# Mutating a nanobody against a probable chorismate pyruvate-lyase

The target is a probable chorismate pyruvate-lyase from Piscirickettsiaceae, and the binder is a 113-residue nanobody. All structures and binding effects here are computed, and none is measured.

Target sequence: MPDLTVQSLRQTLAQASWQPERLIQRVAPPDSLRPWLIDRGSLTQNLRRLCPNLSVAVMDEGEQRPTRQEARALQRAPMRRCWVRTVRLHCHGQTWVYARTVIPDLGPGNPWYSLKQLGNQPLGEVLFNTPNLIRSDFQLARVHSNAFARQSLFSNAGTPLLLTEVLTDTLAARL

Starting binder: EVQLVESGGGVVQPGGSLRLSCVASRISNDDDTVAWYRQTPGNQRDWLATIFPFNREYYADSVKGRFTVSRDNAKNTVYLQMNSLRPEDTALYYCRDLFEEYWGQGTLVTVSS

Numbering runs sequentially along each chain, without an antibody scheme. The target's site is largely helical, combining hydrophobic P35, W36, I38 and L50 with charged R34, D39, R49 and R174. Each mutant is compared with the template, the best design so far. Mutations always belong to the binder.

## F99->W

Q: Is predicted binding lower or higher after F99->W?

A: Much lower. In CDR3, F99 rests against the target's L50 and P52. With tryptophan, no reliable complex emerges, perhaps because the larger ring does not fit there.

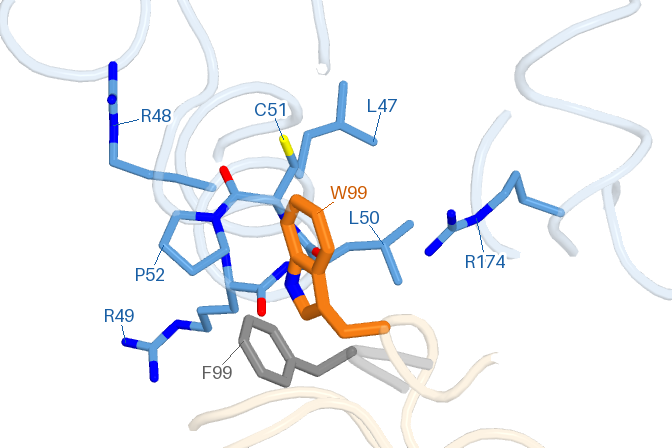
F99->W laid onto the template's pose near target L50 and P52, with the old side chain gray, the new orange and the target blue. Here and below, any dashes link polar atoms that lie close in one sampled model; the text follows the consensus of the predictions, so the two can differ.

## T50->M, P53->A, R56->I, E101->L

Q: Is this mutant predicted to be a stronger binder?

A: No, far weaker. Binder R56 and E101 form salt bridges with target D39 and R174, which hydrophobic replacements cannot do. Binder T50 and P53 also touch target P35 and R49, respectively. The mutant's placement is uncertain, and no single mutation can be blamed.

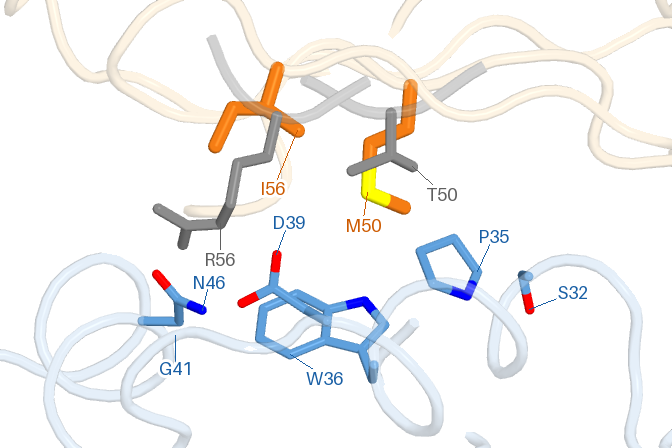
T50->M and R56->I near target P35, W36 and D39.

## F52->D, Y59->V, L98->P, F99->M

Q: Is modelled binding better after these mutations, or not?

A: Not. It's much worse, with no dependable binding geometry. In CDR2, F52 covers target P35, W36, D39 and N46, so aspartate would trade a broad ring for a negative charge beside D39. Proline may also distort CDR3, where L98 and F99 meet target L50. Binder Y59 only grazes target R34.

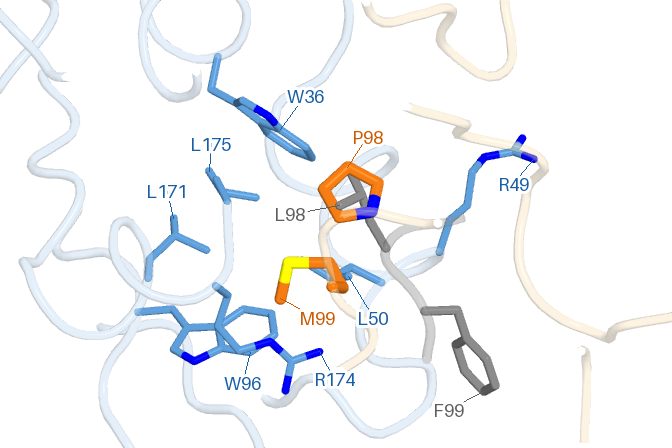
L98->P and F99->M laid onto the template's pose near target W36, L50 and R174.

## T50->I, R56->S, Y59->R, R96->H

Q: Suppose these mutations were introduced. What would happen to predicted binding?

A: It would probably weaken sharply, as the binder finds no convincing position. Serine cannot replace R56's salt bridge to target D39, and arginine at binder 59 brings positive charge near target R34. Binder T50's contact with target P35 and R96's faint one with target R174 are altered too, so the cause stays open.

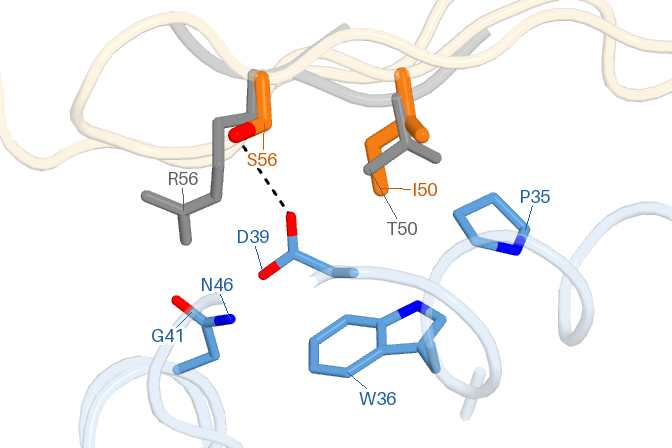
R56->S and T50->I near target P35, W36 and D39.

## D31->G

Q: Is computed binding lower or higher after D31->G?

A: Higher, and this mutant becomes the template. This CDR1 position hydrogen-bonds to target R49 through its backbone, which glycine preserves. The loop seems to resettle: binder S28 gains a hydrogen bond and D30 a salt bridge to R49, while T33 meets target W36. These neighbors may explain the gain.

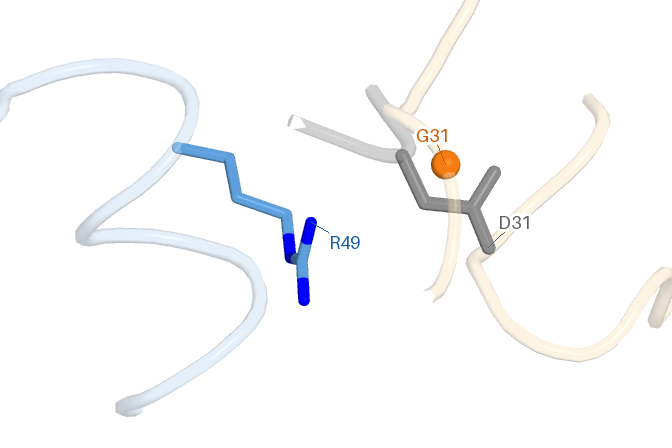
D31->G beside target R49.

## P53->S, R96->N, F99->M, E101->A

Q: Is this mutant expected to bind more strongly?

A: No, far more weakly, and its docking is unresolved. In the template, binder P53 leans on target R49 and F99 on target L50, while R96 brushes target R174 and E101 has no steady partner. Losing both rings may hurt, but their effects cannot be separated from the charge changes.

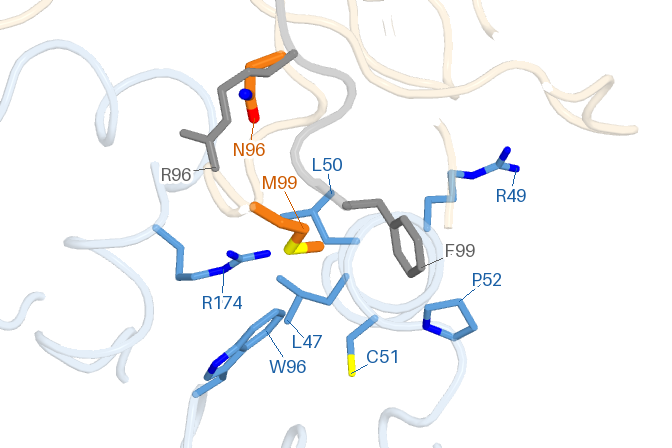
F99->M and R96->N laid onto the template's pose near target L50 and R174.

## D32->E, T50->V, F52->V, P53->Q

Q: Is predicted binding better after these mutations, or not?

A: Not. It's far worse, and no trustworthy complex forms. Valine is probably too small to span F52's patch around target W36. The accompanying mutations could also disturb binder D32's salt bridge to target R49, P53's contact with that arginine, and T50's with target P35.

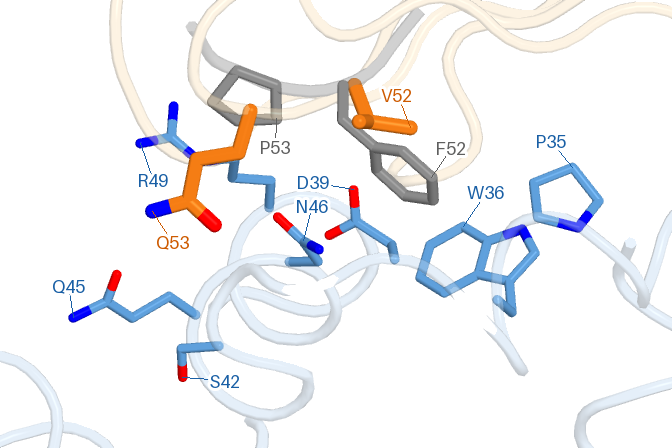
F52->V and P53->Q laid onto the template's pose near target W36, N46 and R49.

## L98->H

Q: Suppose L98->H were introduced. What would happen to modelled binding?

A: It would likely improve, so H98 joins G31 in the template. Local contacts do not explain why: leucine sits against target W36 and L50, whereas histidine only skims R49 and L50.

CDR1 rearranges as well. Binder S28, D30 and G31 lose their bonds to target R49, but D32 now lies against it. Binder D30 hydrogen-bonds to target Q45, and T33 to the backbone of target N46.

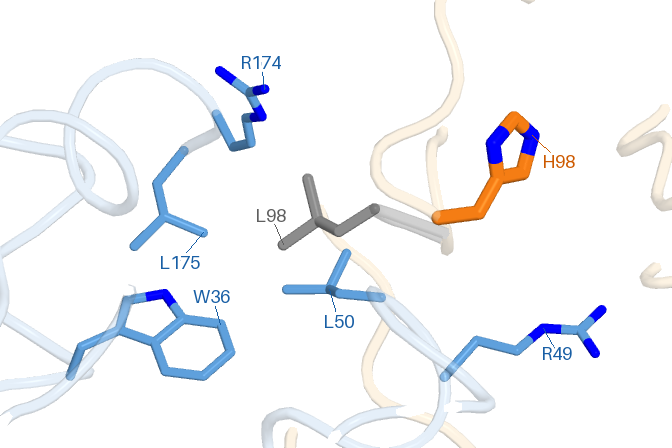
L98->H near target W36, L50, R174 and L175.

## D30->S

Q: Is predicted binding lower or higher after D30->S?

A: Lower. Binder D30's hydrogen bond to target Q45 disappears, and the shorter serine merely grazes R49. Binder T33 loses its bond to target N46, and P53 leaves Q45 and N46. The aspartate appears to steady this template's particular arrangement.

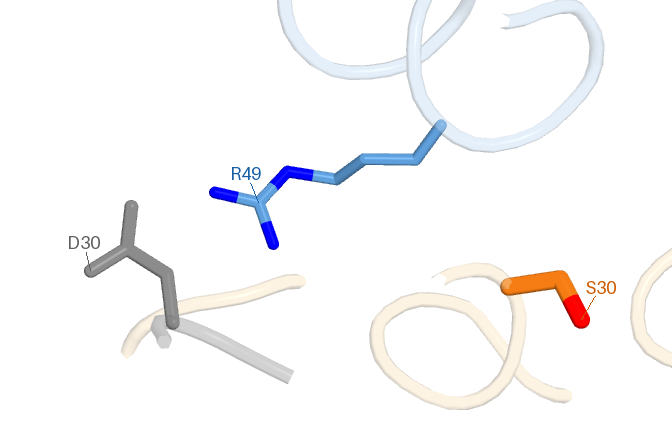
D30->S beside target R49, with the old binder laid onto the new pose.

## F99->T

Q: Is the F99->T mutant a stronger binder in the prediction?

A: No, it binds about as well, and the template stays. F99 touches target L50, W96 and R174 and shares a backbone hydrogen bond with L50. Threonine keeps only the packing against L50, and binder D30 loses target Q45. Gains elsewhere may compensate, including a bond from binder H98's backbone to target R174. An aromatic ring seems dispensable here.

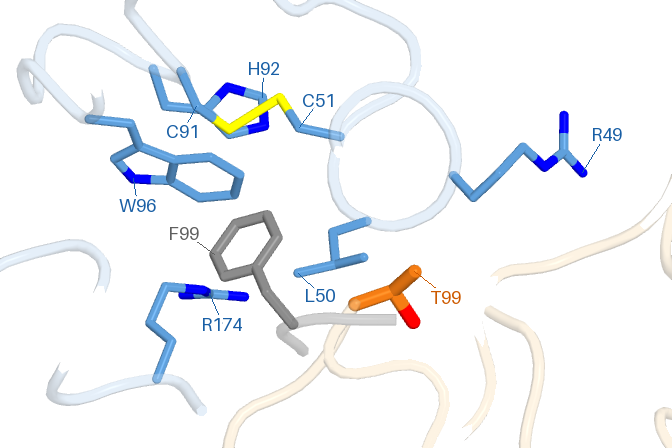
F99->T near target L50, W96 and R174.

## G31->E, T33->I, E57->L, F99->I

Q: Is computed binding better after these mutations, or not?

A: Better, yes, and all four enter the template, though none can be credited alone. Binder G31 hardly reaches target R48, whereas E31 bonds through its backbone to R49. Binder I33 gives up threonine's hydrogen bond but lies against target W36, N46 and R49, a plausible home for a hydrophobic side chain. Position 57 has no steady contact before or after.

In CDR3, I99 keeps target L50 but loses W96, and its backbone now bonds to target R174. Binder H98 also gains hydrogen bonds to R174, while D30 and P53 release target Q45.

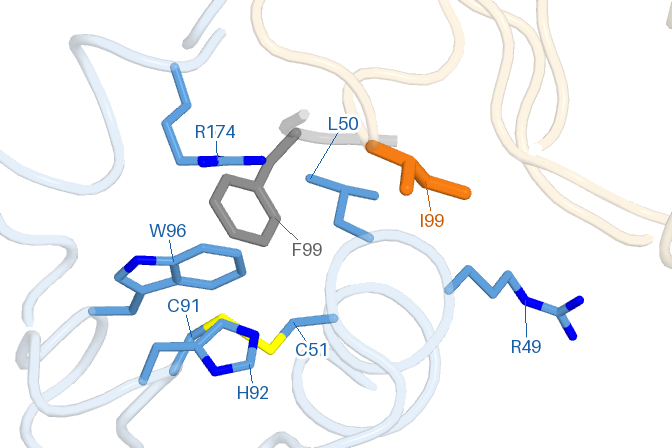
F99->I near target L50, W96 and R174.

## D30->S, V34->M, L57->T, E100->S

Q: Suppose these mutations were introduced. What would happen to predicted binding?

A: Probably little change at all, so none is kept. Binder positions 34, 57 and 100 have no lasting target contact in either design. Binder D30 now only brushes target R49, and serine drops that contact. With the bond to target Q45 already gone, D30->S presumably has less to cost than before.

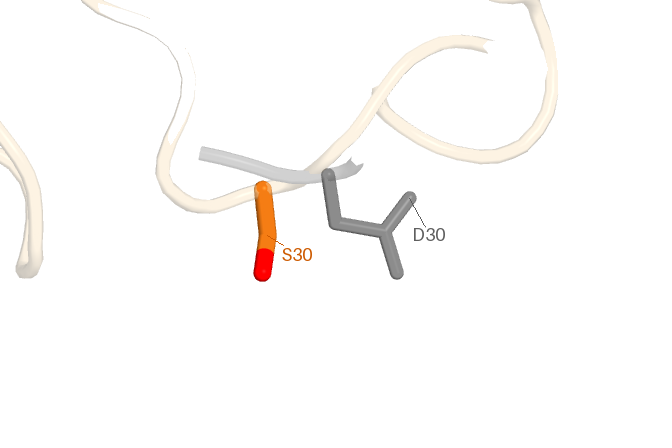
D30->S, with no target residue close enough to draw.

## F52->A, P53->L, Y58->V, H98->S

Q: Is modelled binding lower or higher after these mutations?

A: Far lower, with no credible docking. Alanine removes the F52 ring, and valine removes Y58's, which lies along target P35, I38 and D39 and hydrogen-bonds to D39. Serine is probably too short to fill H98's place against target L50 and L175. Binder P53 has only slight contacts to lose, but individual effects are unknown.

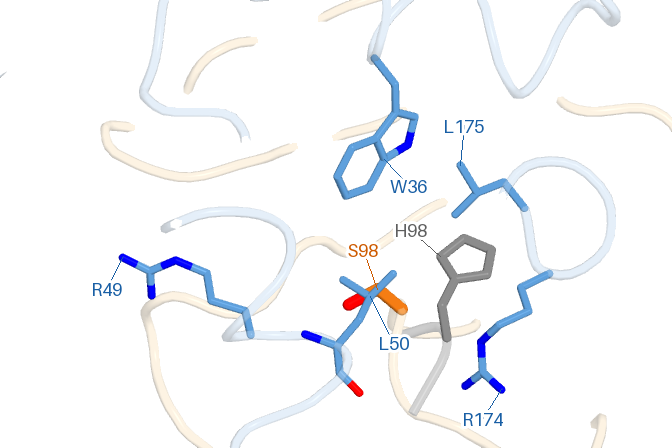
H98->S laid onto the template's pose near target L50, R174 and L175.

## P53->A

Q: Is the P53->A mutant predicted to bind more strongly?

A: No, about as well, and proline stays. It only skims target N46 and R49, and alanine still skims N46. The ring seems to add little in this template.

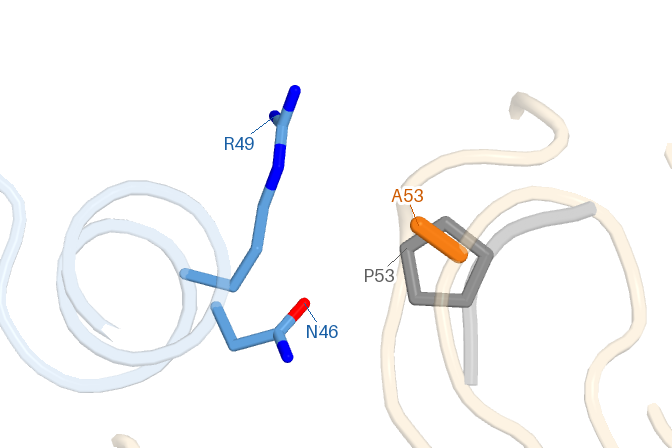
P53->A near target N46 and R49.

## D32->E

Q: Is predicted binding better after D32->E, or not?

A: Not better; essentially unchanged, so it is not adopted. Binder D32 now makes only glancing contact with target R49. Glutamate keeps the charge and adds reach, yet finds no steady partner.

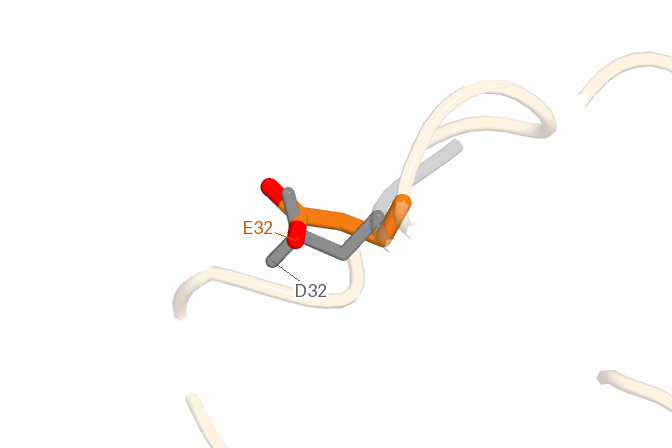
D32->E, with no target residue near enough to draw.

## D32->Q

Q: Suppose D32->Q were introduced. What would happen to computed binding?

A: It would probably change little, and the template stands. Glutamine grazes target R49 as aspartate does, and binder T50 gains contact with target P35. A negative charge at binder 32 seems unnecessary in this template.

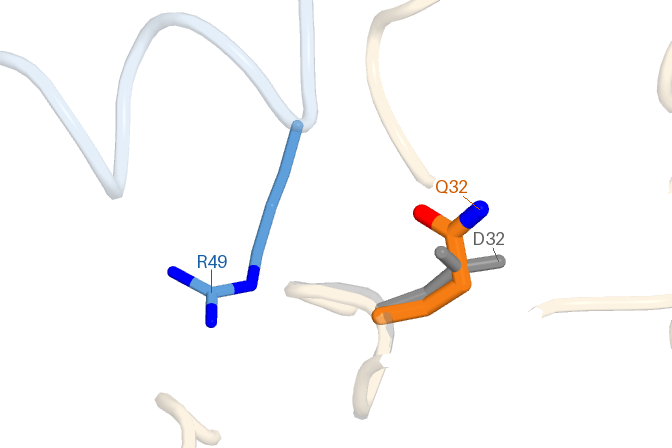
D32->Q beside target R49.

## E31->L, F52->S, Y58->W, Y59->F

Q: Is predicted binding lower or higher after these mutations?

A: Much lower, and the complex is left ill-defined. Serine strips away the F52 ring, while tryptophan adds bulk and removes Y58's hydroxyl beside target D39. These are the likelier causes, since binder E31 and Y59 bond to target R49 and R34 through backbone atoms that the replacements retain.

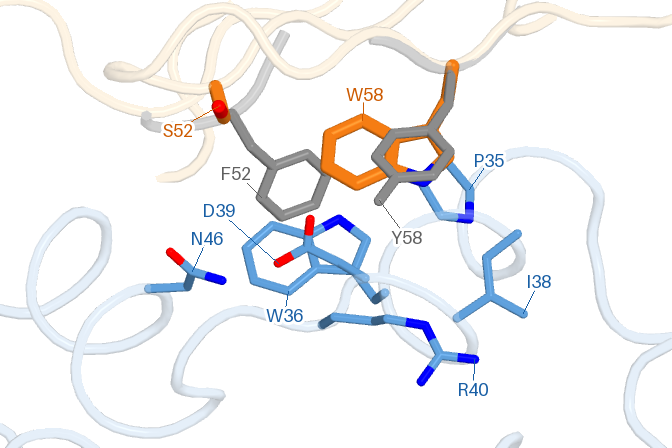
Y58->W and F52->S laid onto the template's pose near target P35, W36, I38 and D39.

## R96->L

Q: Is the R96->L mutant expected to be a stronger binder?

A: No, it's weaker. Binder R96 scarcely reaches target R174, and leucine makes no steady contact. So small a change does not explain the loss; the arginine may help shape CDR3.

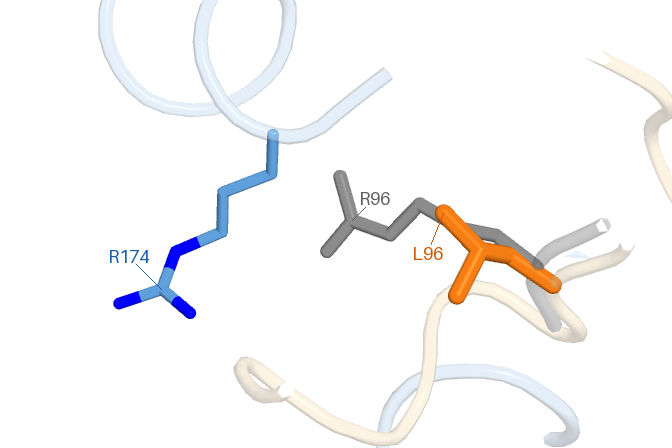
R96->L near target R174.

## The resulting design

The best design carries D31->E, T33->I, E57->L, L98->H and F99->I. Its predicted binding is far better than the starting binder's, and its interface is modelled with confidence.

Final binder: EVQLVESGGGVVQPGGSLRLSCVASRISNDEDIVAWYRQTPGNQRDWLATIFPFNRLYYADSVKGRFTVSRDNAKNTVYLQMNSLRPEDTALYYCRDHIEEYWGQGTLVTVSS

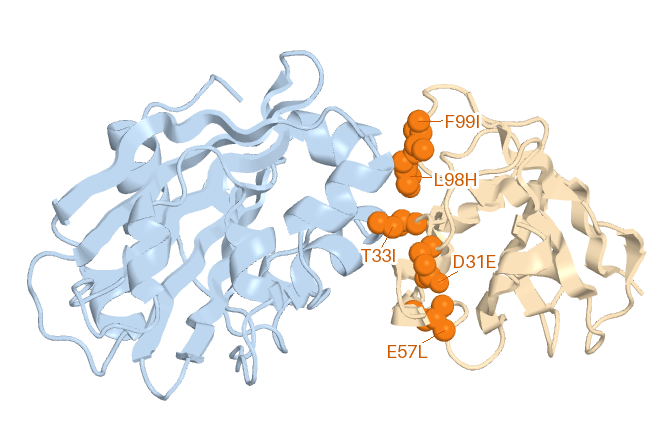
The final complex, with the target pale blue, the binder pale orange and side chains that differ from the start as orange spheres.

## What this target wants

The predictions favor keeping the binder's aromatic W47, F52 and Y58 around target P35, with R56 and Y58 supplying polar partners for target D39. They also favor H98 and a compact side chain such as I99 against target L50, with hydrogen bonds from this loop to target R174 and from binder Y37 to the backbone of target L175. Hydrophobic I33 appears to suit target W36, N46 and R49. Binder positions 31 and 59 bond through their backbones, while 32 and 53 tolerate modest changes.

The predictions disfavor tryptophan at binder 99 and leucine at 96. Every mutant replacing F52 or R56 is predicted to bind far worse, so both are best left alone, although those replacements always come with other mutations.